Fitting a nanobody to a rhodanese domain-containing protein

A surface that interleaves acidic, basic and nonpolar side chains poses a chemical problem: a binder must cover the greasy patches without burying an unpaired charge. Here that surface is a helix and its neighboring loops and strands on a rhodanese domain-containing protein from Pseudomonadota. All structures are computed models, and all binding outcomes are predictions drawn from them.

Target: MKHFAAGAMLALFALGLPAQGLAGDVDPASVPEIKRSKLQLYLTPQDAYEIMRKDAAHTLFLDVRTRAEAMYVGMPTMADGLVPYVEHQELMTDWDERRHMYQLMANSDFLPEAESRLKAKGLTKADRVILICRSGDRSARAADLLANAGYTQVYSITDGFEGDAAKDGPQAGQRIVNGWKNAGLPWTYKLEKQKMYFPR

Starting nanobody: QVQLVESGGGLVQSGDSLRLSCTASGRPLSRLPMGWYRQAPGKRRELVADITRSGVTIYADSVKGRFTISRDNTKDTVYLQMNSLKPEDTAVYYCNADDVKILYEYWGKGTQVTVSS

A model of the two together, with the target as the first chain:
């Protein structure tokens, strides 16, 4: 005899989202999958600016873009340092057909360099770390590497430095929507050597 | 135009609790960073607690674990729950709202908190 067992639909909302984290926060459900991180800690550029204005002494703010990006696009003045998550090949001879760009390579120095910057600021892995990249993808991946290494408060800026590309209209593909620069937050082309990254 | 009005100050004994409120008016202010500062006689104004637009909280080291900042966006109100008060907490407490988009800070007139030993 066949029985109709009532199909129990498990609530998909039991991912352990902090109840207080949904009020006034970046809604984790609204974050595109490519920008999601294991710790689910997200900031807008404006939130990161406010934190750095008021609590910089307990926060490590890292730019995880390439050296070329910092050099030519600029860098947040409030960032404590540049620690690339990925970097250009020395000769840049390979092309990424899917992304329509020169191929980038994993930076094996990322974890030890991030830890060095943390210690230099007198912080521990229990302190706040804020990561920014171009548009929130790489900073989410970098946040996962830090989380796997025992960091407990790693925030990713979901809009990044330049922001998302516009989806339609005459400026489709241009980064005019959101992000640190478009928000008018402090940044510079005039880099400080002591903040920069020099490969080992 | 934004006005911030604090309430809930007073005279209490060491170990007591107080809850401060700050209500904003003049325009919709939900999701501005808001916080509390304090100034004791002869000292500089210092940050006590802040809550960012997205709800991340910041506390001065001297109040961590004793004070809690919270916000009710439906009432445009920020609260400071102050537990285990000490004489060192005696100060005028000021509400602050930080409009990052125009780089301007709004301040309340302050409310006195006095903690007797």
């Amino acid at each position: 005899m066949k029985h109709f067992a009532a199909g129990a639909m498990l609530a998909l909302f039991a991912l352990g989202l902090p109840a207080q984290g949904l009020a006034g926060d970046v809604d984790p459900a609204s974050v595109p999958e490519i920008k999601r991180s294991k710790l689910q800690l997200y900031l807008t550029p404006q939130d990161a600016y406010e934190i750095m204005r008021k609590d910089a002494a307990h926060t490590l703010f890292l730019d995880v873009r390439t050296r070329a990006e910092a050099m030519y696009v600029g860098m947040p003045t409030m960032a404590d340092g540049l620690v690339p998550y990925v970097e250009h090949q020395e000769l840049m001879t390979d092309w990424d057909e899917r992304r329509h760009m020169y191929q980038l390579m994993a930076n094996s120095d990322f974890l030890p360099e991030a830890e060095s910057r943390l210690k230099a600021k007198g912080l521990t892995k229990a302190d706040r770390v804020i990561l920014i990249c171009r548009s929130g993808d790489r900073s989410a991946r970098a946040a996962d590497l830090l989380a796997n290494a025992g960091y407990t408060q790693v925030y990713s800026i979901t809009d990044g430095f330049e922001g998302d590309a516009a989806k339609d209209g005459p400026q489709a593909g241009q980064r005019i929507v959101n992000g640190w620069k478009n928000a008018g937050l402090p940044w510079t082309y005039k880099l400080e050597k002591q903040k920069m990254y020099f490969p080992r | 135009q934004v006005q911030l009005v604090e309430s809930g100050g007073g005279l209490v004994q060491s170990g007591d609790s107080l809850r401060l409120s700050c209500t904003a008016s003049g325009r919709p202010l939900s999701r501005l960073p808001m916080g509390w500062y304090r100034q004791a006689p002869g000292k500089r104004r210092e940050l006590v607690a802040d809550i960012t637009r997205s709800g991340v909280t910041i506390y001065a080291d001297s109040v961590k674990g004793r004070f809690t900042i919270s916000r009710d966006n439906t009432k445009d109100t920020v609260y400071l729950q102050m537990n285990s008060l000490k004489p060192e907490d005696t100060a005028v407490y000021y509400c602050n709202a930080d409009d990052v988009k125009i780089l301007y800070e709004y301040w309340g007139k302050g409310t006195q908190v006095t903690v007797s030993s």

Numbering runs sequentially along each chain, not by an antibody scheme. The starting nanobody has no reliable modeled pose. Each variant is built on and compared with the template, the best design so far, and all substitutions are in the binder.

Changing Arg53 to Lys in CDR2 should make binding tighter. A pose now emerges, with Lys53 grazing target Gly24 and Asp47, though such light contact hardly explains the gain. This variant becomes the template.

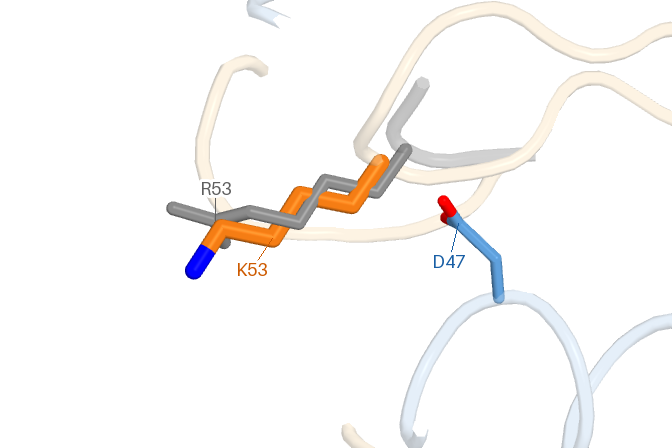
Arg53 to Lys near target Asp47, with the old side chain gray, the new one orange and target residues blue. The close-ups each come from a single predicted structure, whose polar contacts are dashed; the text counts only contacts that most of the models share.

Pro33 to Leu in CDR1, with Leu103 to Thr in CDR3, renders the binder far less potent in the prediction. Pro33 rests on target Glu50 and Leu103 on target Tyr49 in the template, but the variant has no dependable pose. Either change could be responsible.

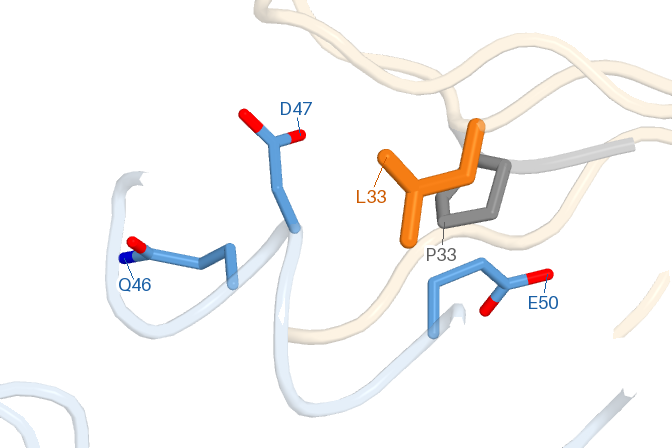
Pro33 to Leu, with target Gln46, Asp47 and Glu50.

For Pro33 to Leu alone, the forecast is a large setback. This substitution suffices to lose the pose, perhaps because leucine cannot fit where the compact proline meets target Glu50, given this template's surrounding side chains.

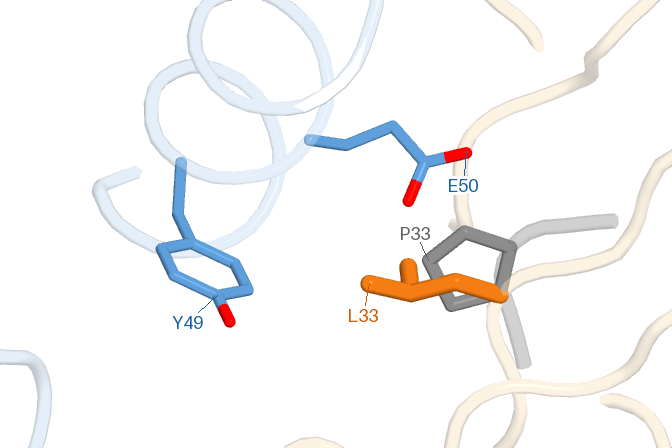
Pro33 to Leu, with target Tyr49 and Glu50.

Asp50 to Arg with Ile58 to His, both in CDR2, is expected to lower affinity sharply, leaving the pose uncertain. Binder Asp50 sits uncomfortably near target Glu50 but forms a salt bridge with target Lys54, which arginine might repel. Histidine also puts a polar ring where Ile58 touches target Ile51 and Asp55.

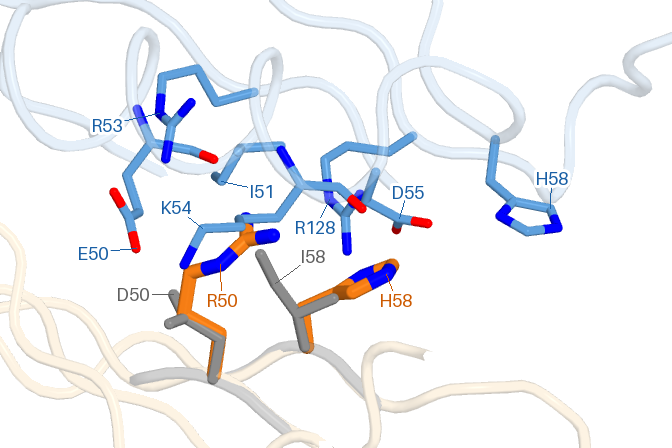
Asp50 to Arg and Ile58 to His, laid onto the template's pose near target Glu50, Ile51, Lys54 and Asp55.

With Arg31 to Ser in CDR1 and Lys53 to Arg, affinity probably sinks below the template's. Arg31 has no steady target contact and Lys53 only faint ones, so contacts say little, but restoring arginine again coincides with an unresolved pose.

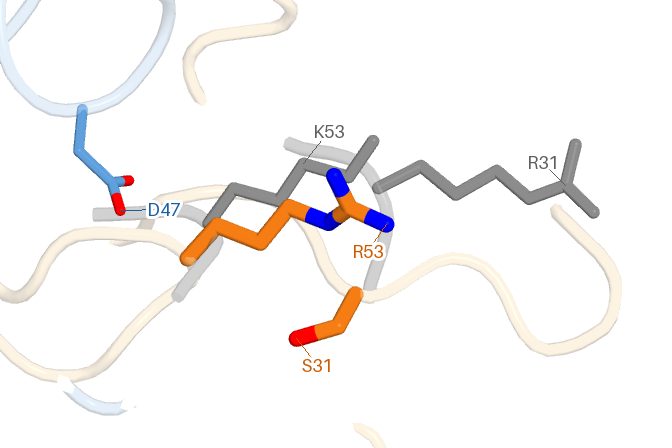
Lys53 to Arg and Arg31 to Ser, with target Asp47.

Introducing Asp50 to Tyr and Val56 to Asp in CDR2 should make binding much weaker, and no clear pose remains. A bulky ring replaces the salt bridge to target Lys54, while a charge replaces valine against the nonpolar target Leu43. Both are plausible liabilities.

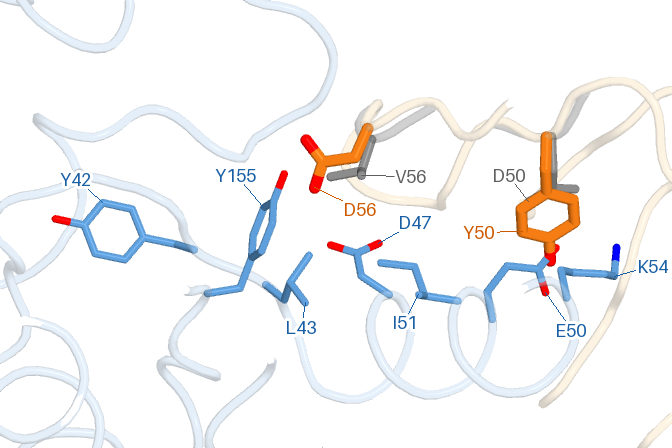
Asp50 to Tyr and Val56 to Asp, laid onto the template's pose near target Leu43, Glu50 and Lys54.

Asp50 to Asn, with Asp98 to Leu in CDR3, leaves a binder predicted to be far less potent, without a trustworthy pose. Both aspartates lie near target Glu50, so neutralizing them could ease repulsion, but it also removes their respective salt bridges to target Lys54 and Arg53.

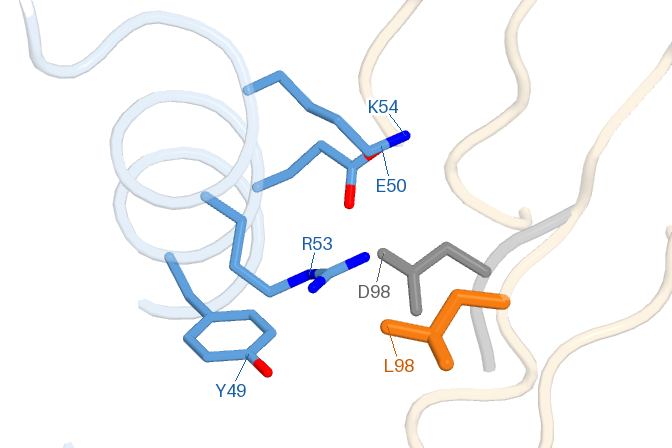
Asp98 to Leu, laid onto the template's pose near target Glu50, Arg53 and Lys54.

The prediction for Pro33 to Ala with Gly55 to Glu in CDR2 is a major setback, with no settled pose. Alanine offers target Glu50 less surface than proline does, and glutamate may crowd the spot where Gly55 skims target Ala23.

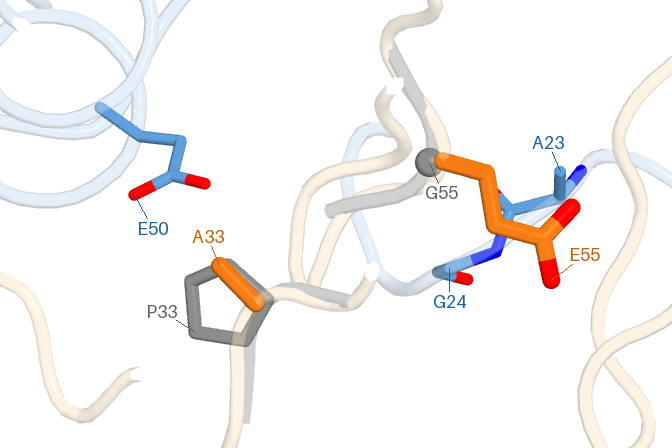
Pro33 to Ala and Gly55 to Glu, laid onto the template's pose near target Ala23, Gly24 and Glu50.

Pro33 to Leu with Asp50 to Gly is expected to raise affinity greatly. Leu33 lies against both Glu50 and Lys54 of the target, while Gly50 makes no steady contact. The pose shifts: binder Leu47 meets target Asp55, and binder Lys53 gains packing and a backbone hydrogen bond with target Glu50. Hydrogen bonds from binder Tyr37 to target Lys54 and from binder Ser54 to target Asp47 disappear, as does binder Thr52's packing on that aspartate.

Since Leu33 alone is predicted to hurt, glycine plausibly makes room for it while removing a charge repelled by target Glu50. Glycine is not tested alone, and the pair enters the template together.

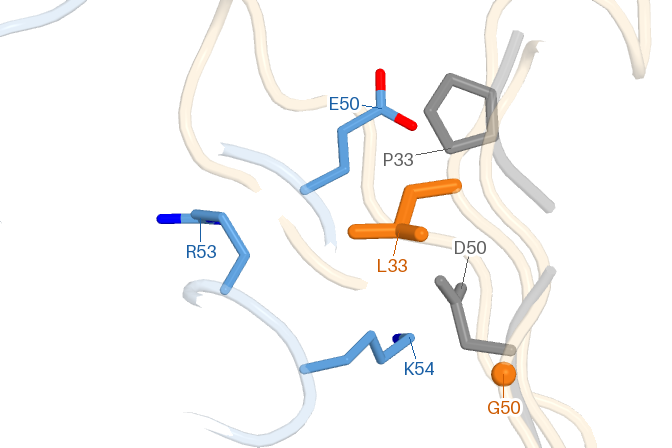
Pro33 to Leu and Asp50 to Gly, with target Glu50, Arg53 and Lys54.

With Ile58 to Arg and Val100 to Met in CDR3, affinity probably falls far below the template's, and the pose becomes doubtful. Ile58 now touches target Ile51, Lys54 and Arg128, where another positive charge seems unwelcome. Methionine may also be too long for valine's seat on target Tyr49.

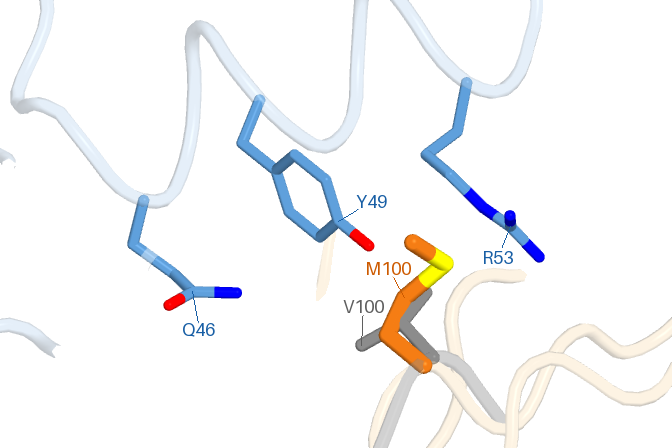
Val100 to Met, laid onto the template's pose near target Gln46, Tyr49 and Arg53.

Adding Asp98 to Gln and Val100 to Tyr should weaken binding greatly. No convincing pose survives. Glutamine cannot reproduce the salt bridge to target Arg53, and tyrosine needs much more room beside target Tyr49.

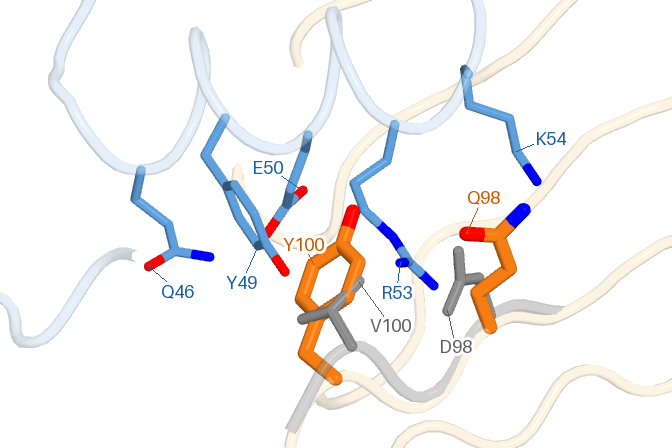
Asp98 to Gln and Val100 to Tyr, laid onto the template's pose near target Tyr49 and Arg53.

Val100 to Leu alone renders the binder less potent in the model. Leucine keeps the contact with target Tyr49 and also reaches target Glu50 and Arg53. Touching more is no guarantee of fitting better, and the extra nonpolar bulk may intrude on those charged groups.

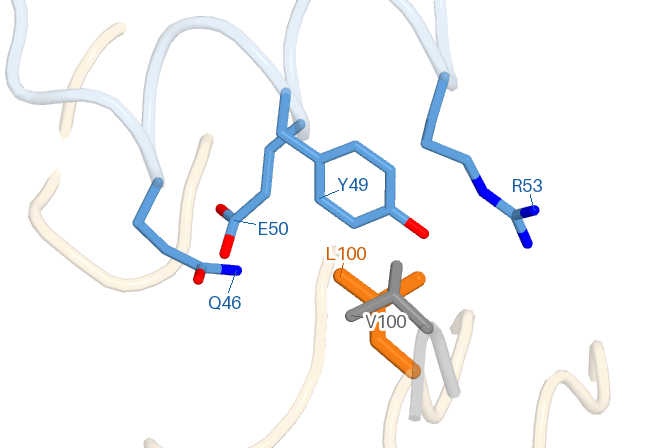
Val100 to Leu, with target Tyr49, Glu50 and Arg53.

For Asn96 to Trp and Asp98 to Gln in CDR3, the computed result is a severe setback, with no secure pose. The pair gives up Asn96's hydrogen bond to target Lys54 and Asp98's salt bridge to target Arg53, and their separate costs are unknown.

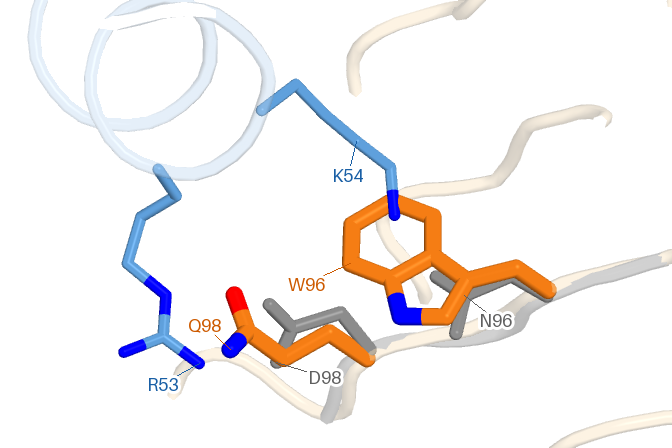
Asn96 to Trp and Asp98 to Gln, laid onto the template's pose near target Arg53 and Lys54.

Lys53 to Arg is expected to leave affinity about intact. Arginine preserves the salt bridge, packing and backbone hydrogen bond with target Glu50. Lysine's earlier advantage thus appears to depend on context, and here either base serves. The template keeps lysine.

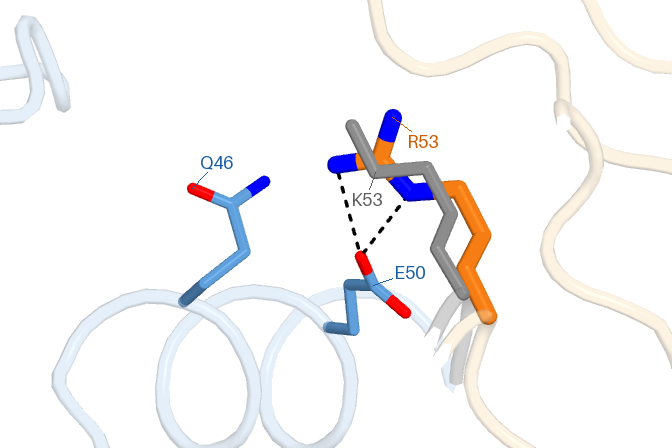
Lys53 to Arg, with target Gln46 and Glu50.

With Met34 to Tyr and Gly35 to Ser in CDR1, affinity probably drops steeply, and the pose is undetermined. Both original residues only brush target Lys54, so contacts explain little. Added bulk might disturb the nanobody's own packing.

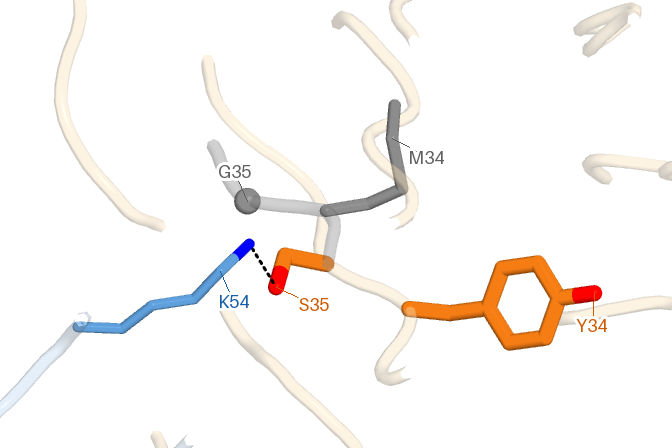
Met34 to Tyr and Gly35 to Ser, with target Lys54.

Making Leu33 to Glu and Val56 to Leu should leave binding much weaker, with no reliable pose. Glutamate puts a negative charge where Leu33 covers target Glu50 and Lys54, and may be repelled by the former. The effect of enlarging Val56, which touches target Gly24 and Asp47, cannot be separated out.

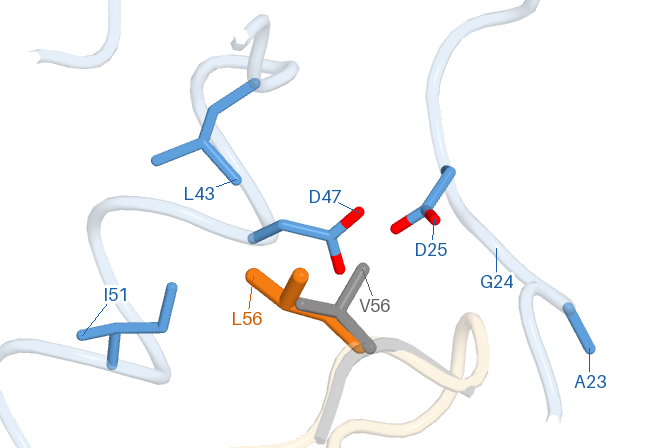
Val56 to Leu, laid onto the template's pose near target Gly24, Leu43 and Asp47.

Ile58 to Pro with Tyr59 to Asn in CDR2 yields a binder predicted to be far less potent, its pose unclear. Tyr59 has no steady target contact. Proline may distort the backbone and sacrifice Ile58's packing on target Ile51, Lys54 and Arg128.

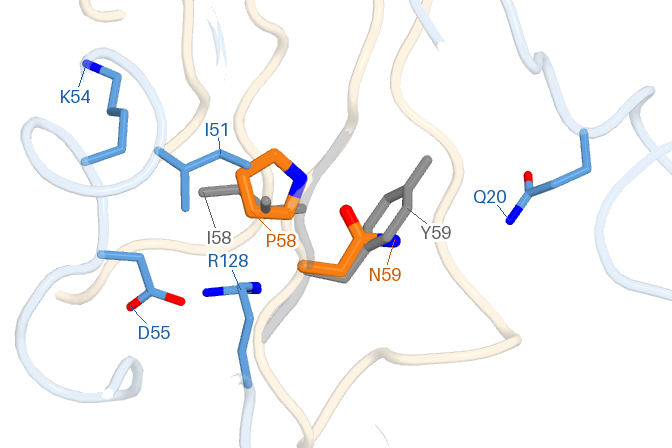
Ile58 to Pro and Tyr59 to Asn, laid onto the template's pose near target Ile51, Lys54 and Arg128.

The predicted verdict on Val56 to Phe with Leu103 to Thr is an improvement. Valine's contacts with target Gly24 and Asp47 give way to an aromatic ring against target Ala23, Leu43, Ile51 and Tyr155, although binder Ile58 loses touch with target Arg128. Thr103, like leucine, only grazes target Tyr49 and Arg53. Covering the hydrophobic patch is the likelier source of the gain, but neither substitution is isolated. Both are kept.

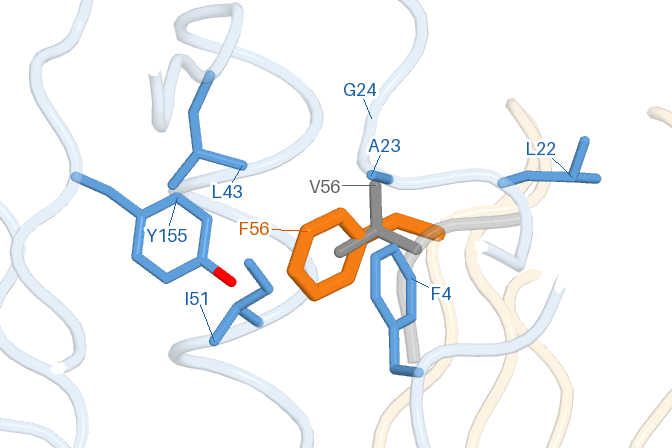
Val56 to Phe, with target Ala23, Leu43, Ile51 and Tyr155.

This variant is the best overall, with a confidently modeled interface and far better predicted binding than the start. It carries Pro33 to Leu, Asp50 to Gly, Arg53 to Lys, Val56 to Phe and Leu103 to Thr.

Final nanobody: QVQLVESGGGLVQSGDSLRLSCTASGRPLSRLLMGWYRQAPGKRRELVAGITKSGFTIYADSVKGRFTISRDNTKDTVYLQMNSLKPEDTAVYYCNADDVKITYEYWGKGTQVTVSS

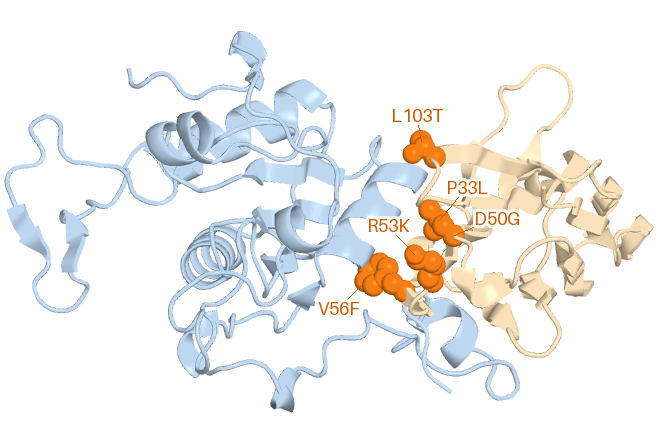
The final complex, with the target pale blue, the binder pale orange and side chains that differ from the start as orange spheres.

The predictions favor nonpolar cover from the binder: Leu33, paired with Gly50, over target Glu50 and Lys54, Phe56 on the patch around target Leu43 and Tyr155, Ile58 on target Ile51, and a compact Val100 on target Tyr49. Framework Tyr37 and Leu47 add packing on target Lys54.

They also favor polar partners for the helix's charges: a base at binder position 53 for target Glu50, Asp98 for target Arg53, Asn96 for target Lys54, and hydrogen bonds from Thr52 and Ser54 to target Asp47 in the final model. They disfavor Leu33 alongside binder Asp50, and extra bulk at binder position 100. On the weaker evidence of paired substitutions, they also argue against charges at binder positions 33, 56 and 58, and against giving up Asp98.